Engineer: The target is a NIPSNAP family protein from Nocardia, possibly a single domain of it: MITCVVEYVIDARKIDAFERFASRWMELVERHGGTHHGYFLPAEGASDKALALFSFSSLAAYEEYRTHFGTDPDFVDADRIRDESGCVLRYERTFMRPLLPGGSR

The starting binder is a nanobody: QVQLQESGGGLVQAGGSLRLTCALSERTANGYKLGWFRQPPGKEREFVASLYPLISSAHYTDSVKGRFTISRDNAENTLYLQMNSLKTEDTAVYYCAARTIDPDSPRGPFDYWGQGTQVTVSS

Here is the predicted structure of the unmutated complex.
């Protein structure tokens, strides 16, 4: 199992658009064989940082999920929210091996 | 790395038309989400239009809807913006942009930008 960690820098003035994007994206990840662990939004401290974590069984499963980005209309619709609002200024993606409570099942 | 180069800008009277062209250096544009942005004088860069090439899904900001058309030529790896019924408020530097369709790209929503082409609409 591999976890994709996405660190966002967002435009805090556009947090509502970011939340709409994130809500749609969580459903799409689940539909395409991933497990989404949630988006984590600013609360205390930096106003412009957000985090998302989702997992796939392998990098190969992640690569298959990626093939739908340009062709699944629901992905396109969700991605349009992000780009047209400008709510995401940049992001970084890191793949990590999860070590979770309740262990390695 | 993809490089982008805009052309087709210029001076036009209100009500006129222009077609902007964006050449992409990479042959396979299907792996990229494509877009046009503009920066009016003294203002921040703003979204104009986007295209997902594989499904020909296009979207436009409200102020240009019905007047502008985004399209591309798969064979020539070229993106277009047809601008009709131009208004003085359309005056801006226009930029084409590209991003891998993978929205988890490490750089941002659009990773590659052209240098811009000036469009000036006179009354």
């Amino acid at each position: 199992m591999i976890t994709c960690v996405v660190e966002y820098v967002i435009d805090a003035r556009k947090i509502d658009a970011f939340e709409r994007f994130a809500s749609r994206w969580m459903e799409l990840v689940e539909r395409h064989g991933g497990t989404h662990h949630g988006y984590f939004l600013p609360a205390e401290g930096a106003s412009d940082k957000a985090l998302a974590l989702f997992s796939f069984s392998s990098l190969a499963a992640y690569e298959e999920y990626r093939t739908h980005f340009g062709t699944d209309p629901d992905f396109v619709d969700a991605d349009r929210i992000r780009d047209e609002s400008g709510c995401v200024l940049r992001y970084e993606r890191t793949f990590m091996r999860p070590l979770l409570p309740g262990g390695s099942r | 790395q993809v490089q982008l180069q805009e052309s087709g800008g210029g001076l036009v009277q209100a009500g006129g038309s222009l077609r902007l062209t964006c050449a992409l250096s990479e042959r396979t544009a299907n792996g990229y989400k494509l877009g046009w942005f503009r920066q009016p004088p003294g203002k921040e860069r703003e979204f104009v239009a986007s295209l997902y090439p594989l499904i020909s899904s296009a979207h436009y900001t409200d102020s240009v809807k019905g007047r502008f058309t985004i399209s591309r030529d798969n064979a020539e790896n070229t993106l277009y913006l047809q601008m009709n019924s131009l208004k003085t408020e359309d005056t801006a530097v226009y930029y084409c942009a590209a991003r891998t369709i993978d929205p988890d790209s490490p750089r941002g929503p659009f990773d590659y930008w052209g240098q811009g082409t000036q469009v000036t609409v006179s009354s």

Where do they meet?

Analyst: The site spans a helical stretch of the target, including V76, D79, R80, R82, D83 and E84, the loop at F69, G70 and T71, and the strand around Y91. The nanobody's CDR1 and CDR2 reach the helix, CDR2 also covers the loop, and CDR3 extends to the strand. Numbering runs sequentially along each chain, without an antibody scheme. All structures and binding outcomes here are computed, and none has been checked by experiment.

Engineer: With the starting nanobody as the baseline, what does Y52L+D102G do?

Analyst: It is expected to reduce affinity. In CDR2, Y52 lies against target G70 and V76 and hydrogen-bonds to D79, while D102 in CDR3 forms salt bridges with target R66 and R93. The replacements cannot make those polar side-chain contacts, but the variant has no reliable pose to show which change matters.

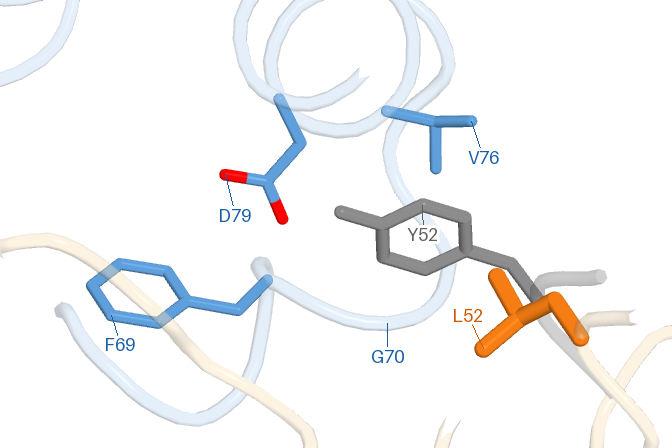
Y52L near target F69, G70, V76 and D79, with the old side chain gray, the new one orange and target residues blue. In every panel, a dashed line is a polar contact in that particular model; the text goes by what most predictions agree on, which may be fewer bonds.

Engineer: What about Y52M+H59W+D104Q+S105T?

Analyst: The modelled interaction gets weaker, and the pose is uncertain. Methionine lacks the hydroxyl that Y52 offers target D79. The other mutations alter residues that hydrogen-bond to the target: H59 to R80 and E84, D104 to Y62 and Y91, and S105 to Y91. Any of them could contribute.

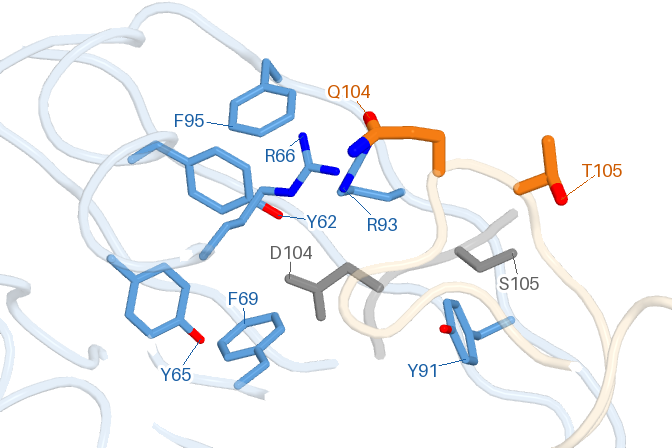
D104Q+S105T, superimposed on the baseline pose, near target Y62, R66, Y91 and R93.

Engineer: And R107E+G108L, in CDR3?

Analyst: That variant is less likely to bind, by the model. R107 only grazes target L89 and Y91, and G108 grazes L89 and R90. The mutations reverse a charge and add bulk, but these faint contacts don't explain the result, and no dependable pose emerges.

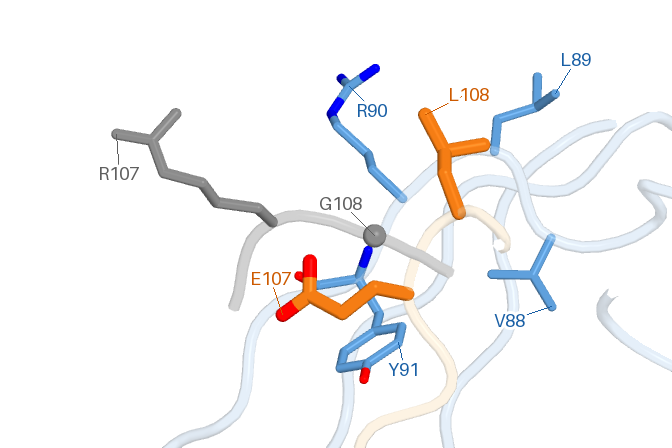
R107E+G108L, superimposed on the baseline pose, beside target V88, L89, R90 and Y91.

Engineer: How does T100V+S105G+P109M fare?

Analyst: It is predicted to bind more weakly and cannot be placed with confidence. In the baseline, T100 has no lasting contact, S105 bonds through its backbone to target Y91, and P109 rests on target D83. Adding glycine and removing proline might loosen CDR3.

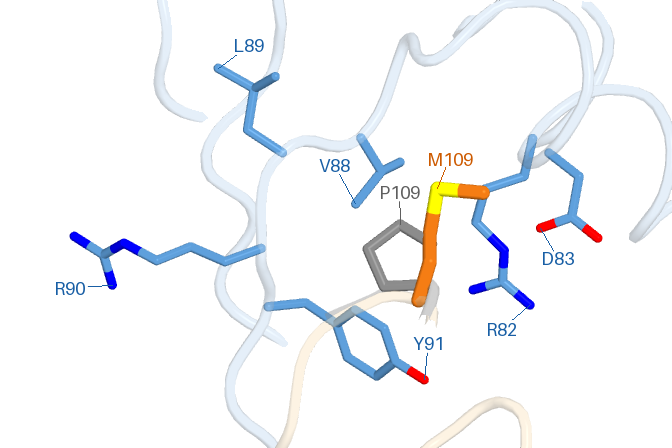
P109M near target R82, D83, V88 and Y91.

Engineer: What comes of A29L+I55T+P109M+F110Y?

Analyst: Predicted affinity is about unchanged, so the starting design remains the baseline. M109 reaches target R82, V88 and Y91, and the hydroxyl of Y110 adds a hydrogen bond to D83. However, T55 gives up isoleucine's packing on target T71 and V76, and the nanobody's R99 loses its salt bridge to D83. Position 29 makes no steady contact either way. Gains and losses may cancel.

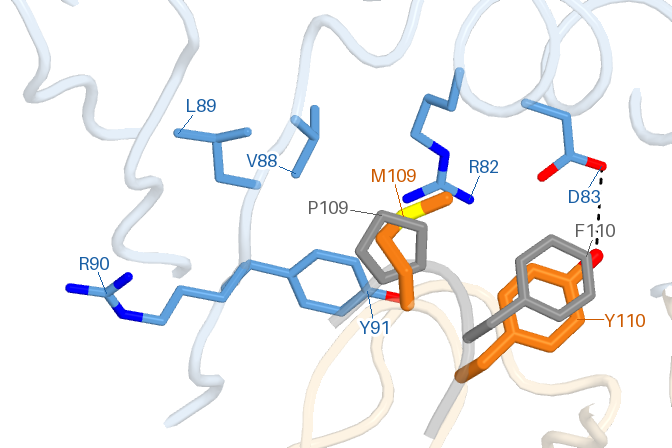
P109M+F110Y beside target R82, D83, V88 and Y91.

Engineer: What happens with R99K+D102S+R107S?

Analyst: The modelled interaction gets much stronger, and this becomes the baseline. The pose shifts, and S107 packs against target F69, hydrogen-bonds to D79 and R82, and meets Y91 through a backbone bond. Meanwhile, R99's salt bridges to target D79 and D83 disappear, as do D102's to R66 and R93, so those pairs are dispensable here. A small polar residue at 107 may let CDR3 settle better, though the mutations share the credit.

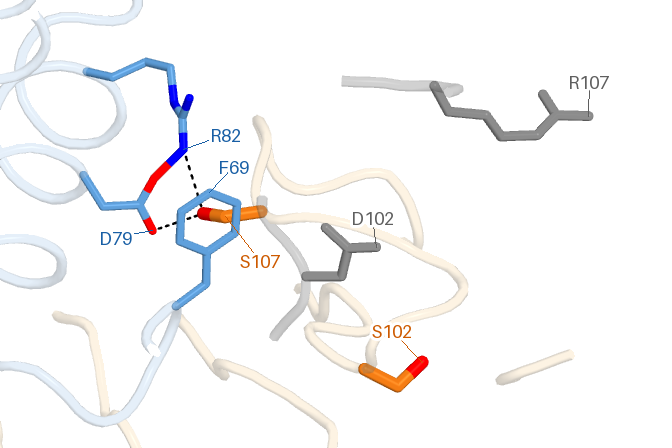
R107S+D102S, with the two designs superimposed, near target F69, D79 and R82.

Engineer: What does I101F do by itself?

Analyst: It is expected to enhance affinity and is carried forward. In the shifted pose, I101 has no persistent partner, whereas F101 packs on target F69. The larger aromatic ring probably bridges a gap and buries nonpolar surface. This gain belongs to one mutation.

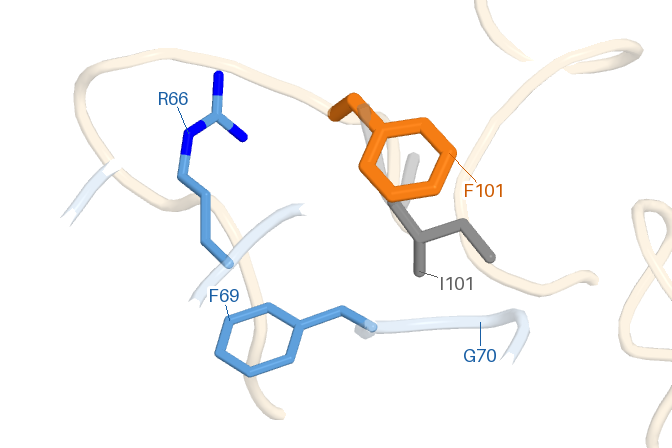
I101F beside target R66, F69 and G70.

Engineer: And L54G+F101I+S105G?

Analyst: This is far less likely to bind, by the model, and its pose is unresolved. It removes the ring that meets target F69, the leucine resting on T71 and the serine that hydrogen-bonds to Y91. Undoing I101F probably costs something, and the glycines may also make CDR2 and CDR3 floppier.

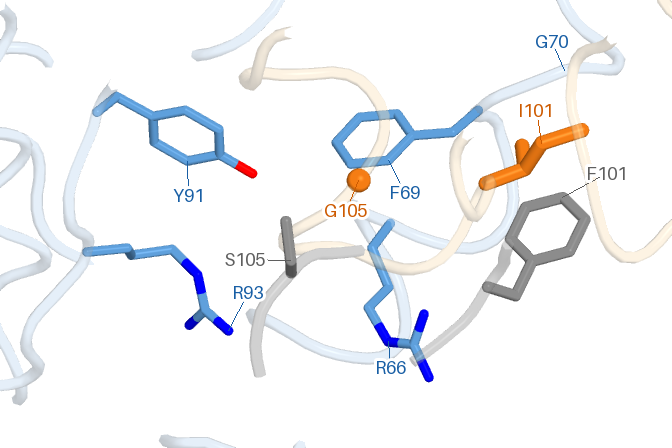
S105G+F101I, superimposed on the baseline pose, near target R66, F69, Y91 and R93.

Engineer: How about Y52H+S102R?

Analyst: The pair is predicted to bind much more weakly. Y52 lies across target V76, D79 and R80 and hydrogen-bonds to D79, but the shorter histidine keeps only V76. S102 merely brushes target R66, and R102 finds no stable partner. The pose moves, and the nanobody's Y32 loses target F69, G70 and D79. Tyrosine's reach may matter, although R102 is a suspect too.

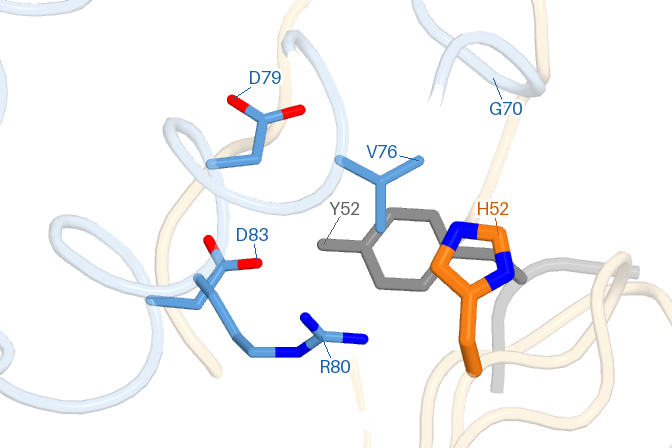
Y52H near target V76, D79, R80 and D83.

Engineer: What is the outcome for A29L+L54G+T100V+P109M?

Analyst: Predicted affinity falls sharply, with no trustworthy pose. A29 and T100 have no steady contacts to lose, but L54 touches target T71, and P109 now sits against R82, V88 and Y91. A29L and P109M appear in the earlier neutral variant, which casts some suspicion on L54G or T100V, though the baseline has since changed.

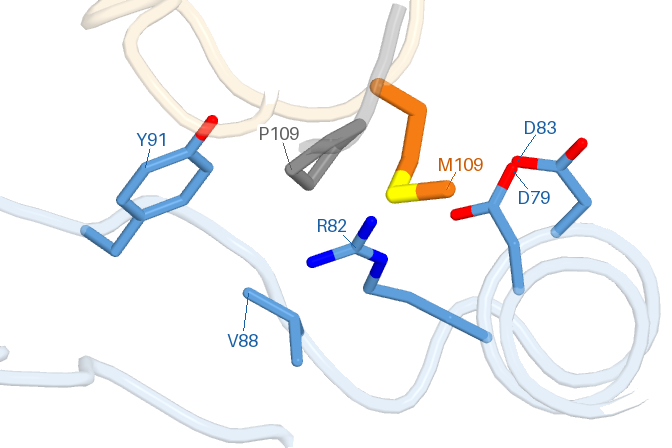
P109M near target D79, R82, V88 and Y91.

Engineer: And K33R+L54F+H59F?

Analyst: The modelled interaction gets far weaker, and the nanobody has no convincing placement. K33 in CDR1 pairs with target D79 and D83, close to the positive R82, where a bulkier arginine might fit poorly. F59 cannot reproduce histidine's hydrogen bond to target R80, and F54 puts a ring where leucine meets T71. Their effects cannot be separated.

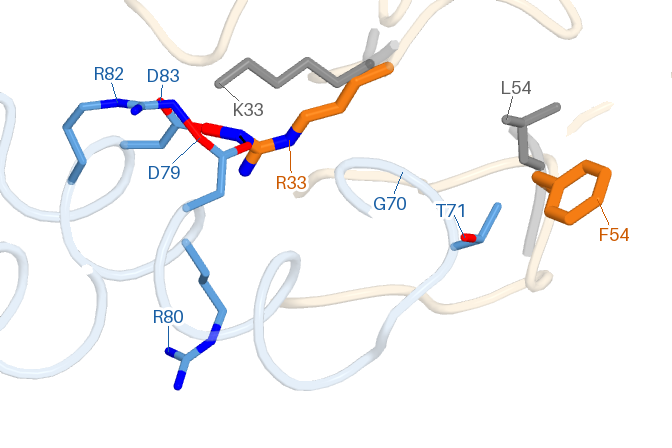
K33R+L54F near target T71, D79, R82 and D83.

Engineer: What does G108Y+P109V bring?

Analyst: It is predicted to bind more tightly and becomes the baseline. G108 scarcely reaches the target, while Y108 packs against target V6, Y8, R82 and Y91 and makes a backbone hydrogen bond to R82. V109 keeps the packing on V88 and Y91. The nanobody's K99 gains salt bridges to D79 and D83, though its Y32 loses contacts. Filling space with the ring plausibly helps, but valine may contribute.

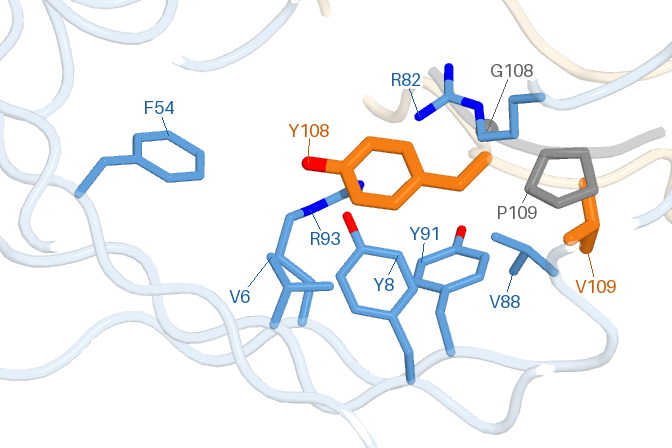
G108Y+P109V among target V6, Y8, R82, V88 and Y91.

Engineer: What about S107A+F110N?

Analyst: These mutations are expected to reduce affinity. S107 hydrogen-bonds to target Y91, whereas alanine, lacking the hydroxyl, only skims R93. F110 lies against target D83, and the smaller, polar asparagine holds no contact. The pose also shifts, and the nanobody's K99 and F101 both lose target D79.

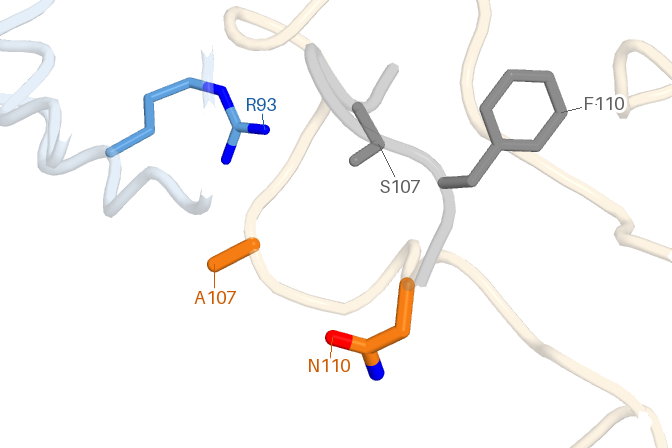
S107A+F110N, with the two designs superimposed, near target R93.

Engineer: How does S105E+Y108G turn out?

Analyst: By the model, it is much less likely to bind. G108 retains the backbone bond to target R82 but loses all the ring's packing, which supports a role for the tyrosine side chain in this pose. E105 only brushes target R66, forming no salt bridge despite the opposite charge, and may share the blame.

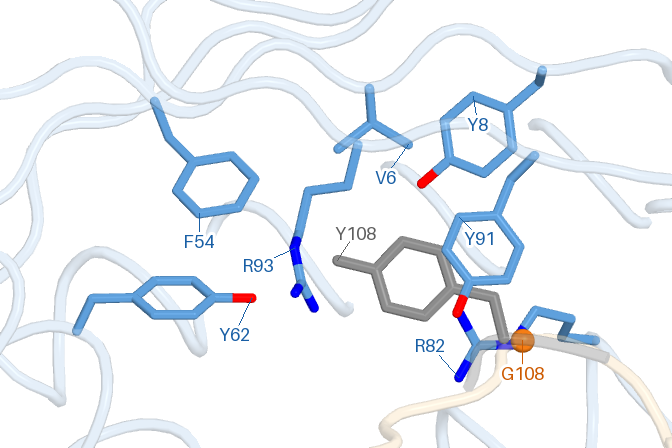
Y108G near target V6, Y8, R82 and Y91.

Engineer: And P53V+L54S+T100K+P106S?

Analyst: The modelled interaction gets stronger, making this the baseline. S54 still touches target T71, so leucine's bulk is not required. S106 packs on target Y91, replacing proline's contacts with R66, F69 and R93, while V53 and K100, like their predecessors, have no steady partners. In the shifted pose, the nanobody's K33 and F47 pack on target D83, and Y52 bonds to the backbone of R80, although K99 loses its salt bridges. Removing the prolines may let the loops reseat, but no mutation is isolated.

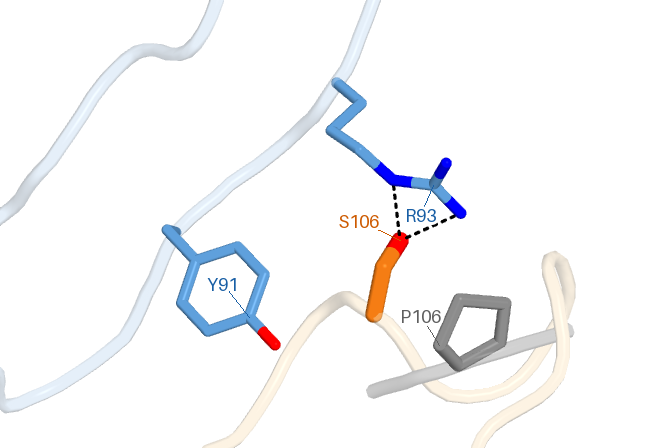
P106S, with the two designs superimposed, near target Y91 and R93.

Engineer: What follows from H59W+S106T+S107W?

Analyst: A large drop in affinity is expected. W59 trades histidine's hydrogen bond to target R80 for one to E84, and T106 largely loses serine's packing on Y91. W107 keeps the backbone pairing with target Y91 and adds contact with E92. Elsewhere, the nanobody's Y52 loses its bond to the R80 backbone, S54 leaves T71, and D62 approaches the like-charged target E84. The extra bulk may disturb the fit.

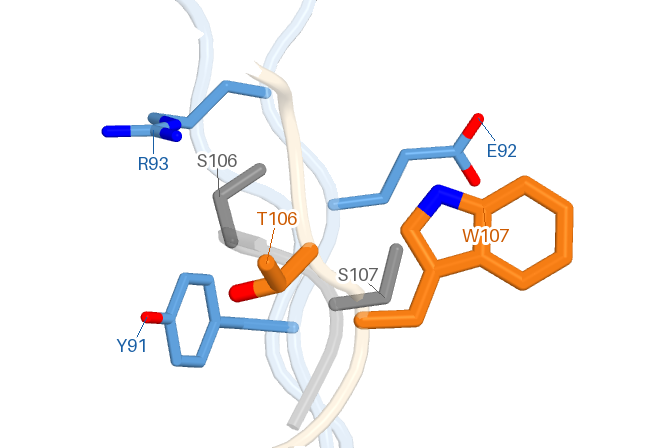
S107W+S106T beside target Y91, E92 and R93.

Engineer: And T28L, in CDR1?

Analyst: Predicted binding is essentially the same, so the baseline stays. Neither threonine nor leucine has a steady target contact there. The nanobody's V109 loses its touch on target D83, with no evident cost.

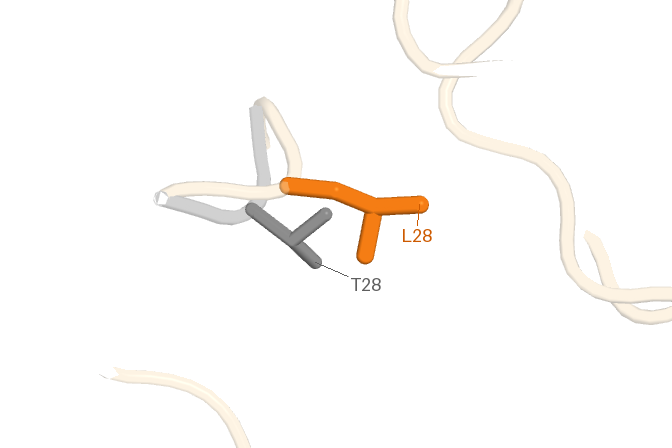
T28L, with no target residue close enough to be drawn.

Engineer: Which design comes out best overall?

Analyst: The one carrying P53V+L54S+R99K+T100K+I101F+D102S+P106S+R107S+G108Y+P109V. It is predicted to bind far more tightly than the start, with a confidently modelled interface.

Its sequence is: QVQLQESGGGLVQAGGSLRLTCALSERTANGYKLGWFRQPPGKEREFVASLYVSISSAHYTDSVKGRFTISRDNAENTLYLQMNSLKTEDTAVYYCAAKKFSPDSSSYVFDYWGQGTQVTVSS

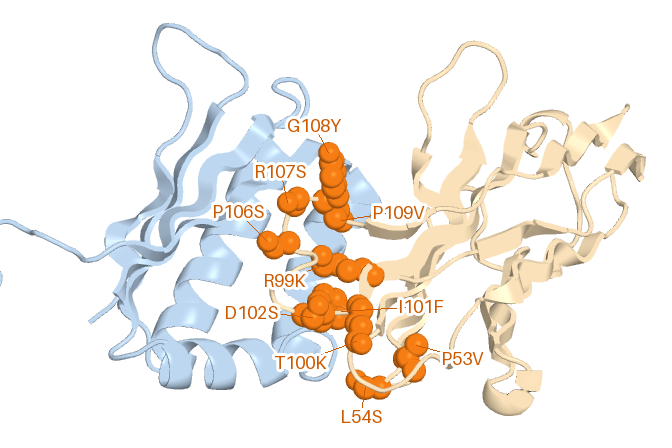
The whole final complex, with the target pale blue, the binder pale orange and side chains that differ from the start as orange spheres.

Engineer: So what does this target want from a binder?

Analyst: Along the target's helix, the predictions favor lysine at nanobody position 33 to pair with D79 and D83, tyrosine at 52 to pack and hydrogen-bond around V76 through D83, and histidine at 59 for R80. The nanobody's F47 and F110 add aromatic packing on D83, and its framework E44 pairs with target R13. At the target's loop, they favor phenylalanine at 101 against F69, the one gain traced to a single mutation, with S54 and I55 covering T71.

Toward the strand, they favor small serines at 106 and 107 beside target Y91, tyrosine at 108 and a compact nonpolar residue at 109 against V88. The partners of Y108 depend on the pose, and in the final design it rests on target R90.

The changes to avoid, all judged from combined mutations, are replacing the nanobody's Y52, H59 or S105, putting glycine at 54, bulking up 106 and 107, and removing the rings at 108 or 110. Overall, the predictions favor a close CDR3 fit over keeping that loop's original salt bridges.